# Side-chain replacements in a minibinder against an SCP2 domain protein

The target is an SCP2 domain-containing protein from Alphaproteobacteria: MTGNLPQGSLAWFDMVGDEIVKAAAQLGLPRGLRMSIIERYIDGAELENEFCQGLRVDVDDGALACRTGVGADEAADVVIEVTGPTARRLNLLFSADPIYRRTLAEAVARGELRVSGDLGPLAPILDMAHDGIVRRTI

The starting design is a 63-residue minibinder: MRARMPRSFLESLLEEAIEELEEAEAAGADPEEIEELRRIVTALYRMLAEQYGSKGYYERFRR

Co-folded model of the target and the binder:
Amino acid sequence: MTGNLPQGSLAWFDMVGDEIVKAAAQLGLPRGLRMSIIERYIDGAELENEFCQGLRVDVDDGALACRTGVGADEAADVVIEVTGPTARRLNLLFSADPIYRRTLAEAVARGELRVSGDLGPLAPILDMAHDGIVRRTI
Amino acid sequence: MRARMPRSFLESLLEEAIEELEEAEAAGADPEEIEELRRIVTALYRMLAEQYGSKGYYERFRR
Repeated sequence: MTGNLPQGSLAWFDMVGDEIVKAAAQLGLPRGLRMSIIERYIDGAELENEFCQGLRVDVDDGALACRTGVGADEAADVVIEVTGPTARRLNLLFSADPIYRRTLAEAVARGELRVSGDLGPLAPILDMAHDGIVRRTI
Repeated sequence: MRARMPRSFLESLLEEAIEELEEAEAAGADPEEIEELRRIVTALYRMLAEQYGSKGYYERFRR
């Protein structure tokens, strides 16, 4: 089954979570890491599960768990905020594509993407998951 | 800390944007592309200066 999912749907965010879990299984989690990350669409709509577009990742005691959807004001150690259209552009580009890095810089410059907190501990896992997400996104 | 972005994240994006602008200028790229890259570079400099209080960030990333 070629799982082409419409970006921003509940099923699509479930897939995002699956890719993050797979990447964590492949790369392993840093020892003793405890942190939470959310990605929230700034202009996001409600999903079928009463949350808004986005997802939450919790890392604790060598385990990583994902939840589809986020609260509009939900807090975490790391918060990624991105507009829906900008997230769409980024998720059509593989990380090795030079246009990906330019698009990321442009998004930050325009205020369409923000990151607060330190992504560093999970950056390799999120980078690997990104390319898996791109392969499964229409 | 209200929506403050990590310094290294912004610095990495800025360094890459400067390199891209320099390459575009050397290759004689379309003026509209060069101007867009300049806007990106300028905005990233301003974010670093505003968040970390350093007027020297621009000079630090010139090579």

The site comprises a helical stretch of the target, from Pro98 to Arg110, and the strand from Leu113 to Ser116. The binder lays two helices against the former and its N-terminal loop along the latter. Below, every residue numbered above 63 is the target's, and the rest are the binder's.

All structures and effects on binding come from a model's predictions, not from measurement. Each mutant is compared with its parent, the best design up to that point.

## Glu20Phe

Glu20, in the first helix, lies against target Arg102 and forms a salt bridge with it. The mutant outperforms the starting design in silico and becomes the parent. Phe20 packs against both Arg101 and Arg102, and Glu16 gains packing against Arg101. Arginine offers a flat guanidinium group and a hydrocarbon stem, which probably reward an aromatic ring enough to offset the lost salt bridge.

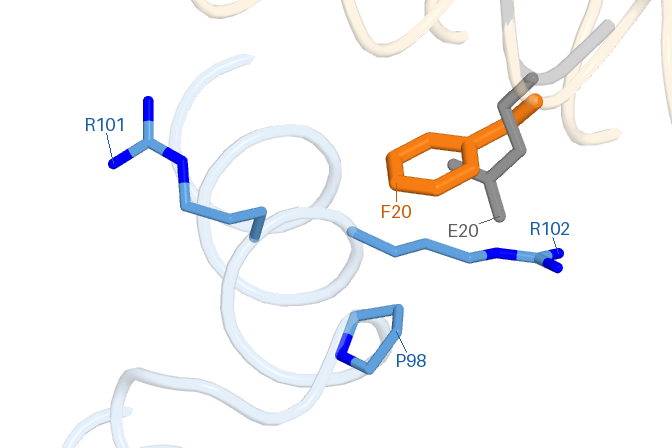
Glu20Phe beside target Pro98, Arg101 and Arg102, with the old side chain gray, the new one orange and target residues blue. The close-ups each come from a single predicted structure, whose polar contacts are dashed; a bond that most other predictions lack is treated as absent in the text.

## Ala3Val, Phe9Arg and Leu10Arg

Loop residue Ala3 makes a backbone hydrogen bond to target Arg114. In the first helix, Phe9 rests on Val108 and Val115, while Leu10 grazes Val108. This mutant underperforms severely in silico and is discarded. No reliable pose emerges, plausibly because charged side chains now face nonpolar valines.

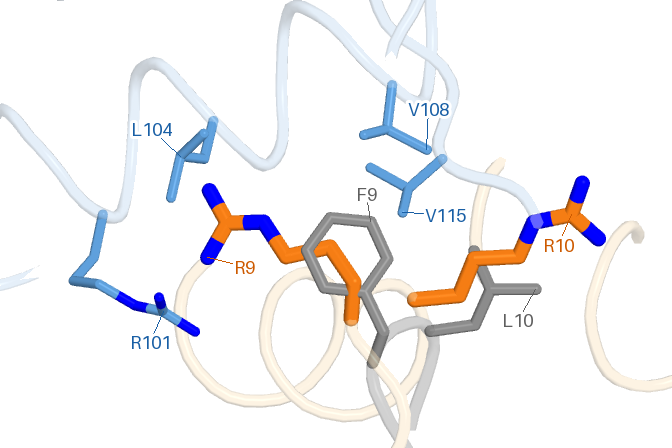
Phe9Arg and Leu10Arg, laid onto the parent's pose, near target Leu104, Val108 and Val115.

## Met1Tyr and Phe20Trp

Met1 has no persistent target contact, whereas Phe20 covers Arg101 and Arg102. In silico the pair underperforms, so the parent stays. Tyr1 remains free, and Trp20 additionally reaches Ala105. The pose shifts: Phe9 gains Leu104, but Ala3 loses its hydrogen bond and Met5 leaves Val108 and Arg114. The larger ring may lever the loop out of position.

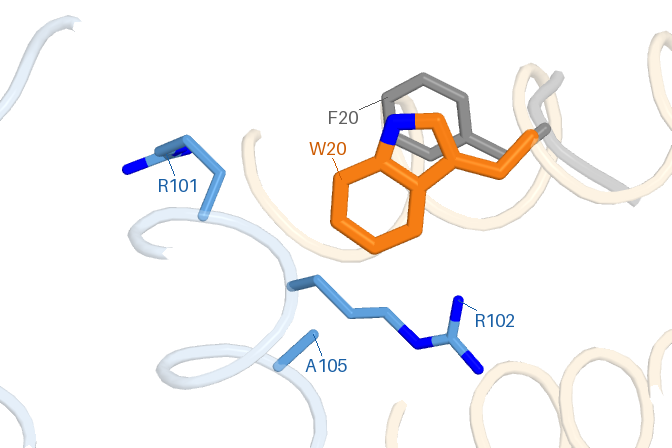
Phe20Trp near target Arg101, Arg102 and Ala105, with the old binder laid onto the new pose.

## Arg4Glu, Glu36Asn and Leu44Ile

Arg4 brushes target Val115 and Ser116. In the second helix, Glu36 pairs with Arg110, and Leu44 contacts Val108 and Ala109. The combination underperforms in silico and is dropped. Glu4 stays peripheral, Asn36 cannot form the salt bridge, and Ile44 keeps only Ala109. The Ala3 hydrogen bond and Glu16's packing against Arg101 also disappear. Any of these losses could contribute.

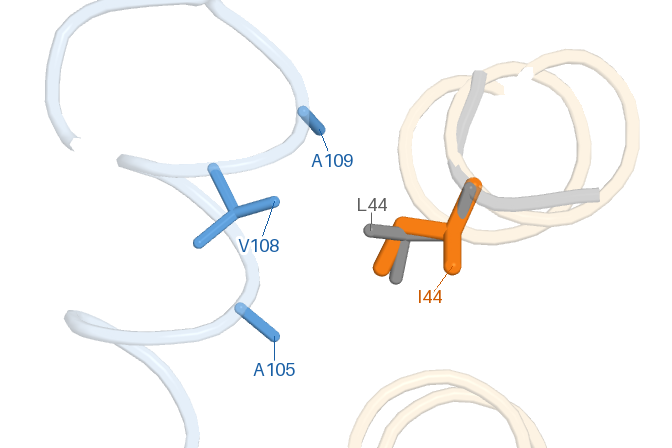
Leu44Ile opposite target Ala105, Val108 and Ala109.

## Met5Tyr, Pro6Leu and Glu16Trp

In the loop, Met5 lies against target Val108 and Arg114, and Pro6 skims Val115 and Gly117. Glu16 packs against Arg101 and pairs with its charge. The parent is kept, as the mutant underperforms by a wide margin in silico. Its placement is uncertain; added bulk, a less constrained loop and the missing carboxylate are all possible causes.

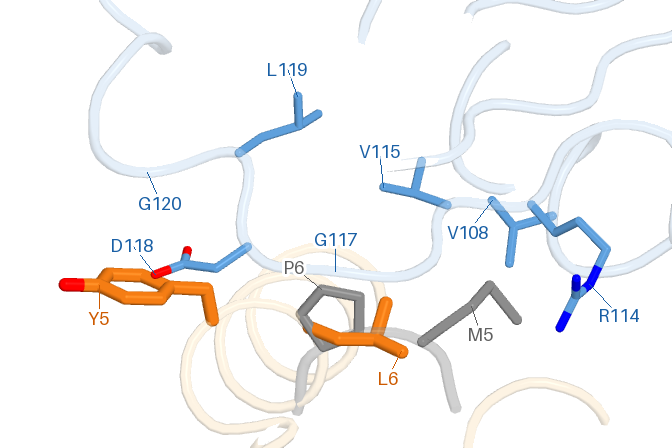
Met5Tyr and Pro6Leu, laid onto the parent's pose, near target Val108, Arg114 and Val115.

## Leu10Ala, Phe20Leu and Ile40Met

Leu10 lightly touches target Val108, Phe20 covers Arg101 and Arg102, and Ile40 in the second helix sits on Ala105, Glu106 and Ala109. These replacements greatly underperform in silico and are not retained. The model cannot place the binder with confidence. Although all three positions remain nonpolar, shape may matter as much as hydrophobicity here.

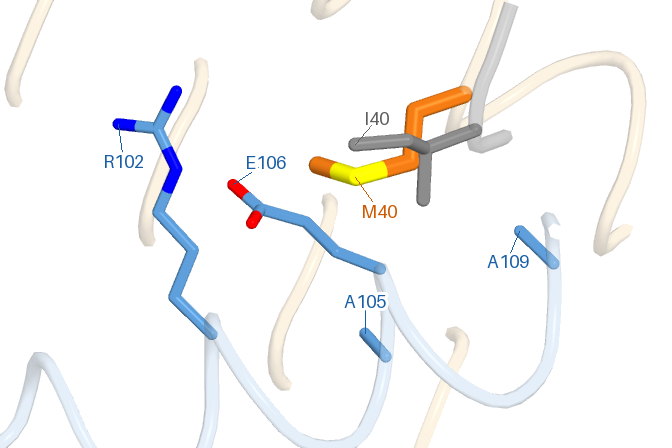
Ile40Met, laid onto the parent's pose, near target Ala105, Glu106 and Ala109.

## Arg4Pro

Arg4 makes only glancing contact with target Val115 and Ser116. The mutant roughly matches the parent in silico and does not replace it. Pro4 makes the same faint contacts, suggesting that the arginine side chain contributes little.

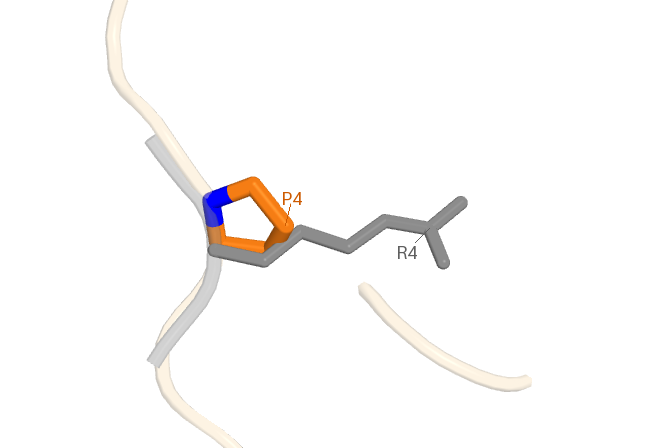
Arg4Pro, with no target residue close enough to be drawn.

## Phe9Gln and Ala43Phe

Phe9 spans target Val108 and Val115, and Ala43 in the second helix meets Ala109. Here the mutant underperforms heavily in silico, leaving the parent in place. No dependable pose is found. Glutamine may cover the valines poorly, or phenylalanine may crowd Ala109.

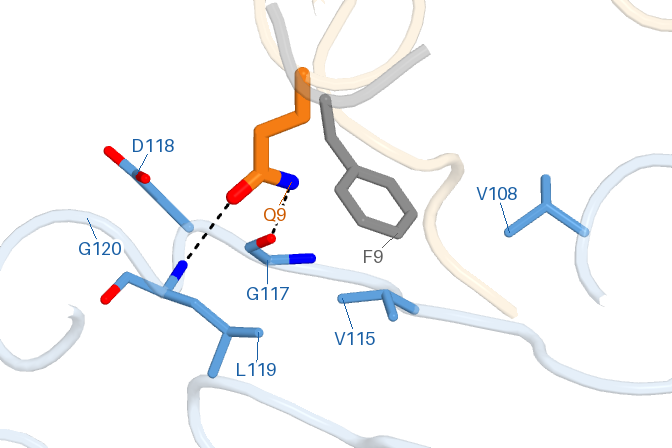
Phe9Gln near target Val108, Val115 and Gly117.

## Ala3Pro and Met47Ile

Ala3 hydrogen-bonds through its backbone to target Arg114, while Met47 in the second helix touches Val108 and Ala109. Together the replacements outperform the parent in silico, and both are carried forward. Pro3 preserves the hydrogen bond and adds packing against Ser116, while Ile47 retains only Val108. Proline may steady the loop along the strand, though its effect cannot be separated from that of Ile47.

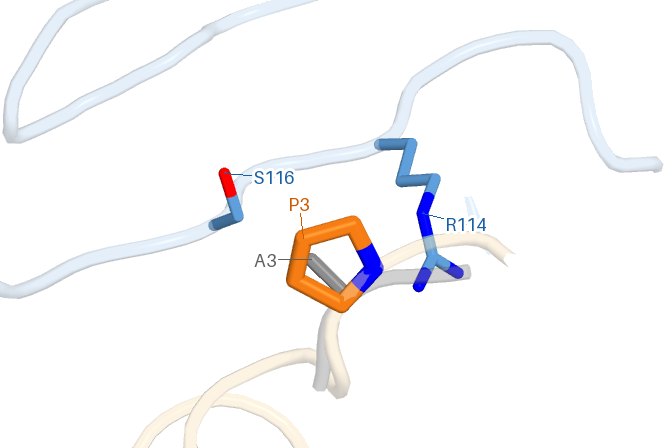
Ala3Pro beside target Arg114 and Ser116.

## Glu16Asn and Phe20Ala

Glu16 forms a salt bridge with target Arg101, and Phe20, one turn away, contacts Arg101 and Arg102. The double mutant underperforms in silico and is set aside. Asn16 still lies against Arg101 but lacks the charge, and Ala20 makes no lasting contact. Both changes plausibly loosen the hold on the arginines.

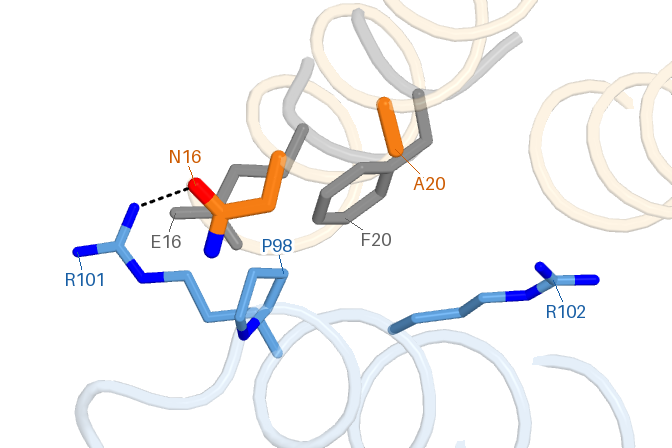
Glu16Asn and Phe20Ala facing target Pro98, Arg101 and Arg102.

## Arg2Gln and Phe20Trp

Arg2 forms a salt bridge with target Glu81 and packs against Arg114 despite their like charges. Phe20 rests on Arg101 and Arg102. In silico this mutant falls far short of the parent, which stands. Gln2 loses steady contact, and Trp20 again reaches Ala105 in a shifted pose. Pro3 loses its hydrogen bond, and Phe9 leaves Val115. The repeated shift suggests that tryptophan is too large, although it is never tested alone.

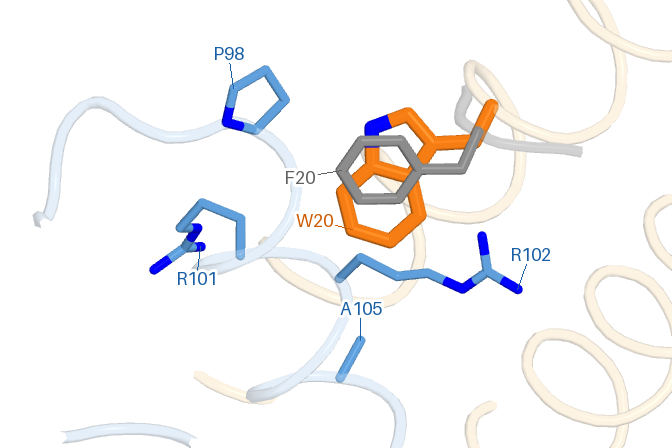
Phe20Trp against target Arg101, Arg102 and Ala105.

## Phe9Met, Phe20Leu and Leu44Met

Phe9 contacts target Val108 and Val115, Phe20 contacts Arg101 and Arg102, and Leu44 contacts Val108 and Ala109. The result is a steep underperformance in silico, and nothing is kept. The pose cannot be trusted, perhaps because flexible aliphatic chains fail to reproduce the flat surfaces of the rings.

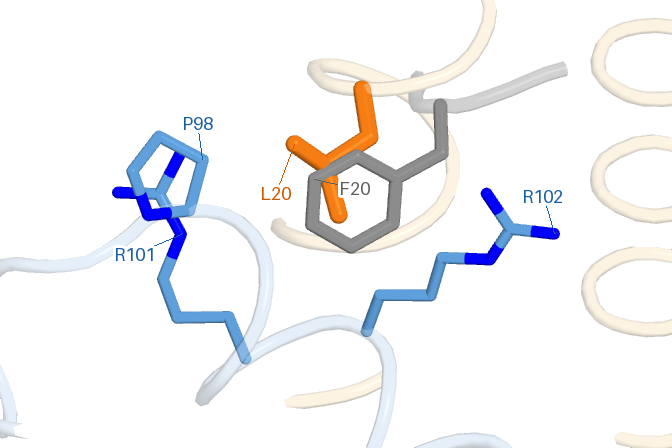
Phe20Leu near target Pro98, Arg101 and Arg102.

## Met1Ser, Arg4Pro and Glu19Gly

Neither Met1 nor Glu19, in the first helix, consistently touches the target, and Arg4 only skirts Arg114, Val115 and Ser116. The mutant outperforms in silico and becomes the new parent. The contacts are essentially unchanged and do not explain the gain. Arg4Pro alone was neutral in an earlier parent, so the other replacements or the new background may be responsible.

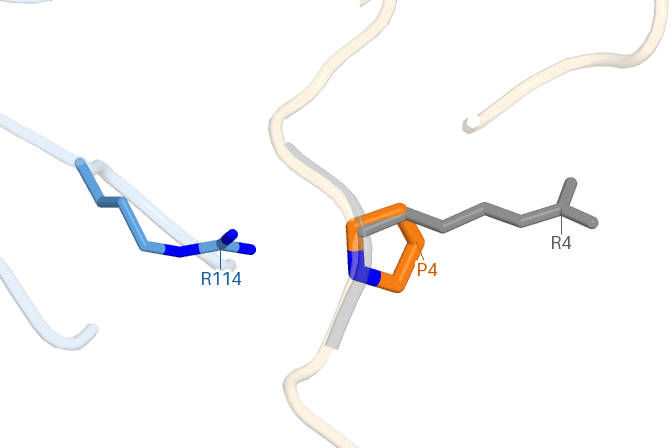
Arg4Pro near target Arg114.

## Met5Phe, Glu16Trp and Leu44Arg

Met5 nestles against target Val108, Arg114 and Val115, Glu16 pairs with Arg101, and Leu44 covers Val108 and Ala109. This set underperforms drastically in silico and is abandoned. No convincing pose is obtained. Possible reasons include a rigid ring in place of adaptable methionine, the lost salt bridge and a charge on nonpolar surface.

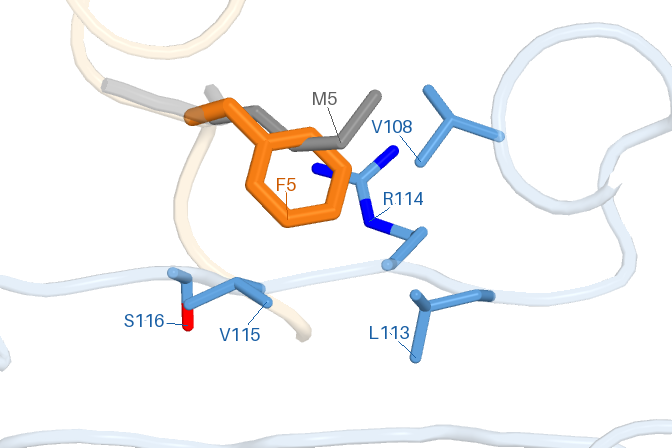
Met5Phe, laid onto the parent's pose, near target Val108, Arg114 and Val115.

## Leu14Phe and Ala43Gly

Leu14, in the first helix, has no regular target contact, and Ala43 abuts Ala109. Outperforming the parent in silico, the mutant takes its place. Phe14 also stays clear of the target, and Gly43 only grazes Ala109. Glu36 gains a salt bridge with Arg102, while packing is lost between Glu16 and Arg101 and between Ile40 and Ala109. The helices may settle differently, but neither replacement can be credited alone.

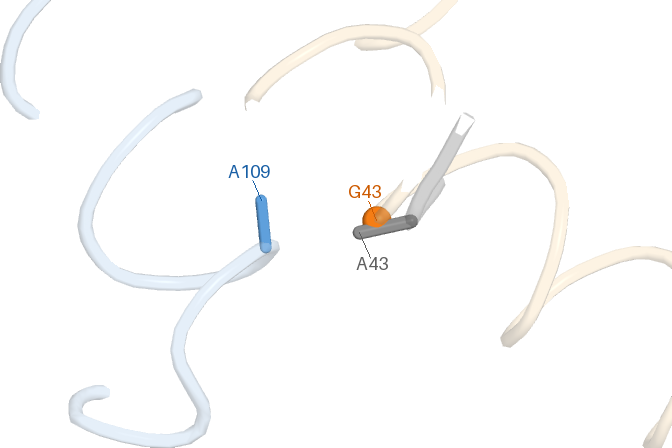
Ala43Gly opposite target Ala109.

## Ile47Val

Ile47 packs against target Val108. The single replacement sharply underperforms in silico, and isoleucine is retained. Val47, one carbon smaller, scarcely reaches Val108. Farther away, Arg2 loses its packing and Pro3 its hydrogen bond with Arg114. Reach at position 47 therefore seems to help seat the whole binder.

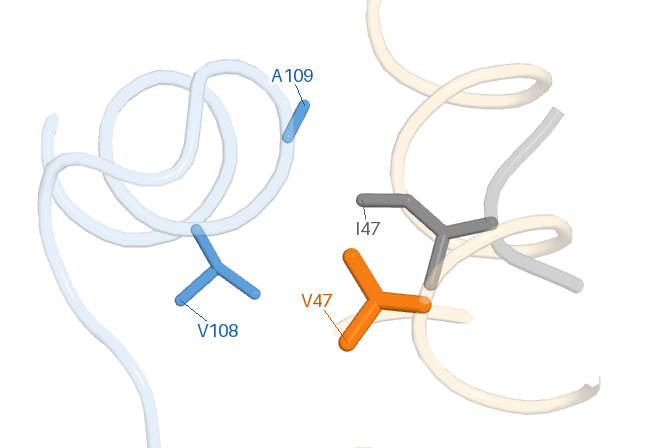
Ile47Val beside target Val108 and Ala109.

## The resulting design

The best design carries Met1Ser, Ala3Pro, Arg4Pro, Leu14Phe, Glu19Gly, Glu20Phe, Ala43Gly and Met47Ile. It far outperforms the starting design in silico, with a confidently predicted interface.

Its sequence is: SRPPMPRSFLESLFEEAIGFLEEAEAAGADPEEIEELRRIVTGLYRILAEQYGSKGYYERFRR

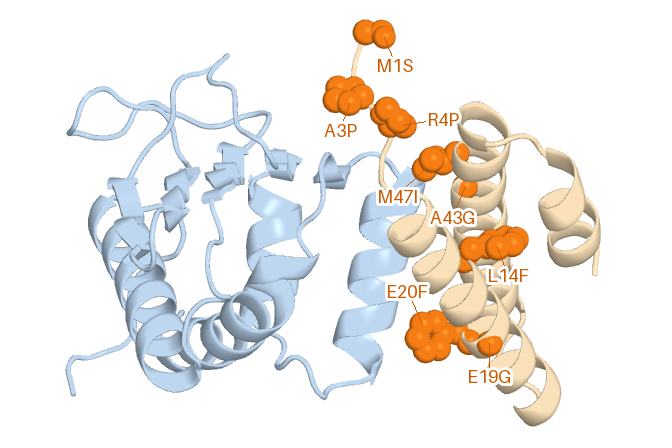
The final complex, with the target pale blue, the binder pale orange and side chains that differ from the start as orange spheres.

## What the target asks of a binder

The predictions favor close nonpolar coverage of target Val108 and its neighbors by binder Met5, Phe9, Leu13, Ile40, Leu44 and Ile47. At target Arg101 and Arg102, they favor phenylalanine at position 20 amid acidic partners: Glu16 for Arg101, and Glu33 and Glu36 for Arg102, which Leu37 also contacts. Along the strand, the favored loop keeps Arg2 against Arg114 and a backbone hydrogen bond from position 3, where proline also meets Ser116. Small residues appear to suit position 43.

The predictions disfavor shortening Ile47 to valine. More tentatively, since these replacements came in combinations, they argue against polar or charged residues at 9 and 44, aromatic rings at 5 and 43, removing the charge at 16, and exchanging Phe20 for tryptophan, leucine or alanine.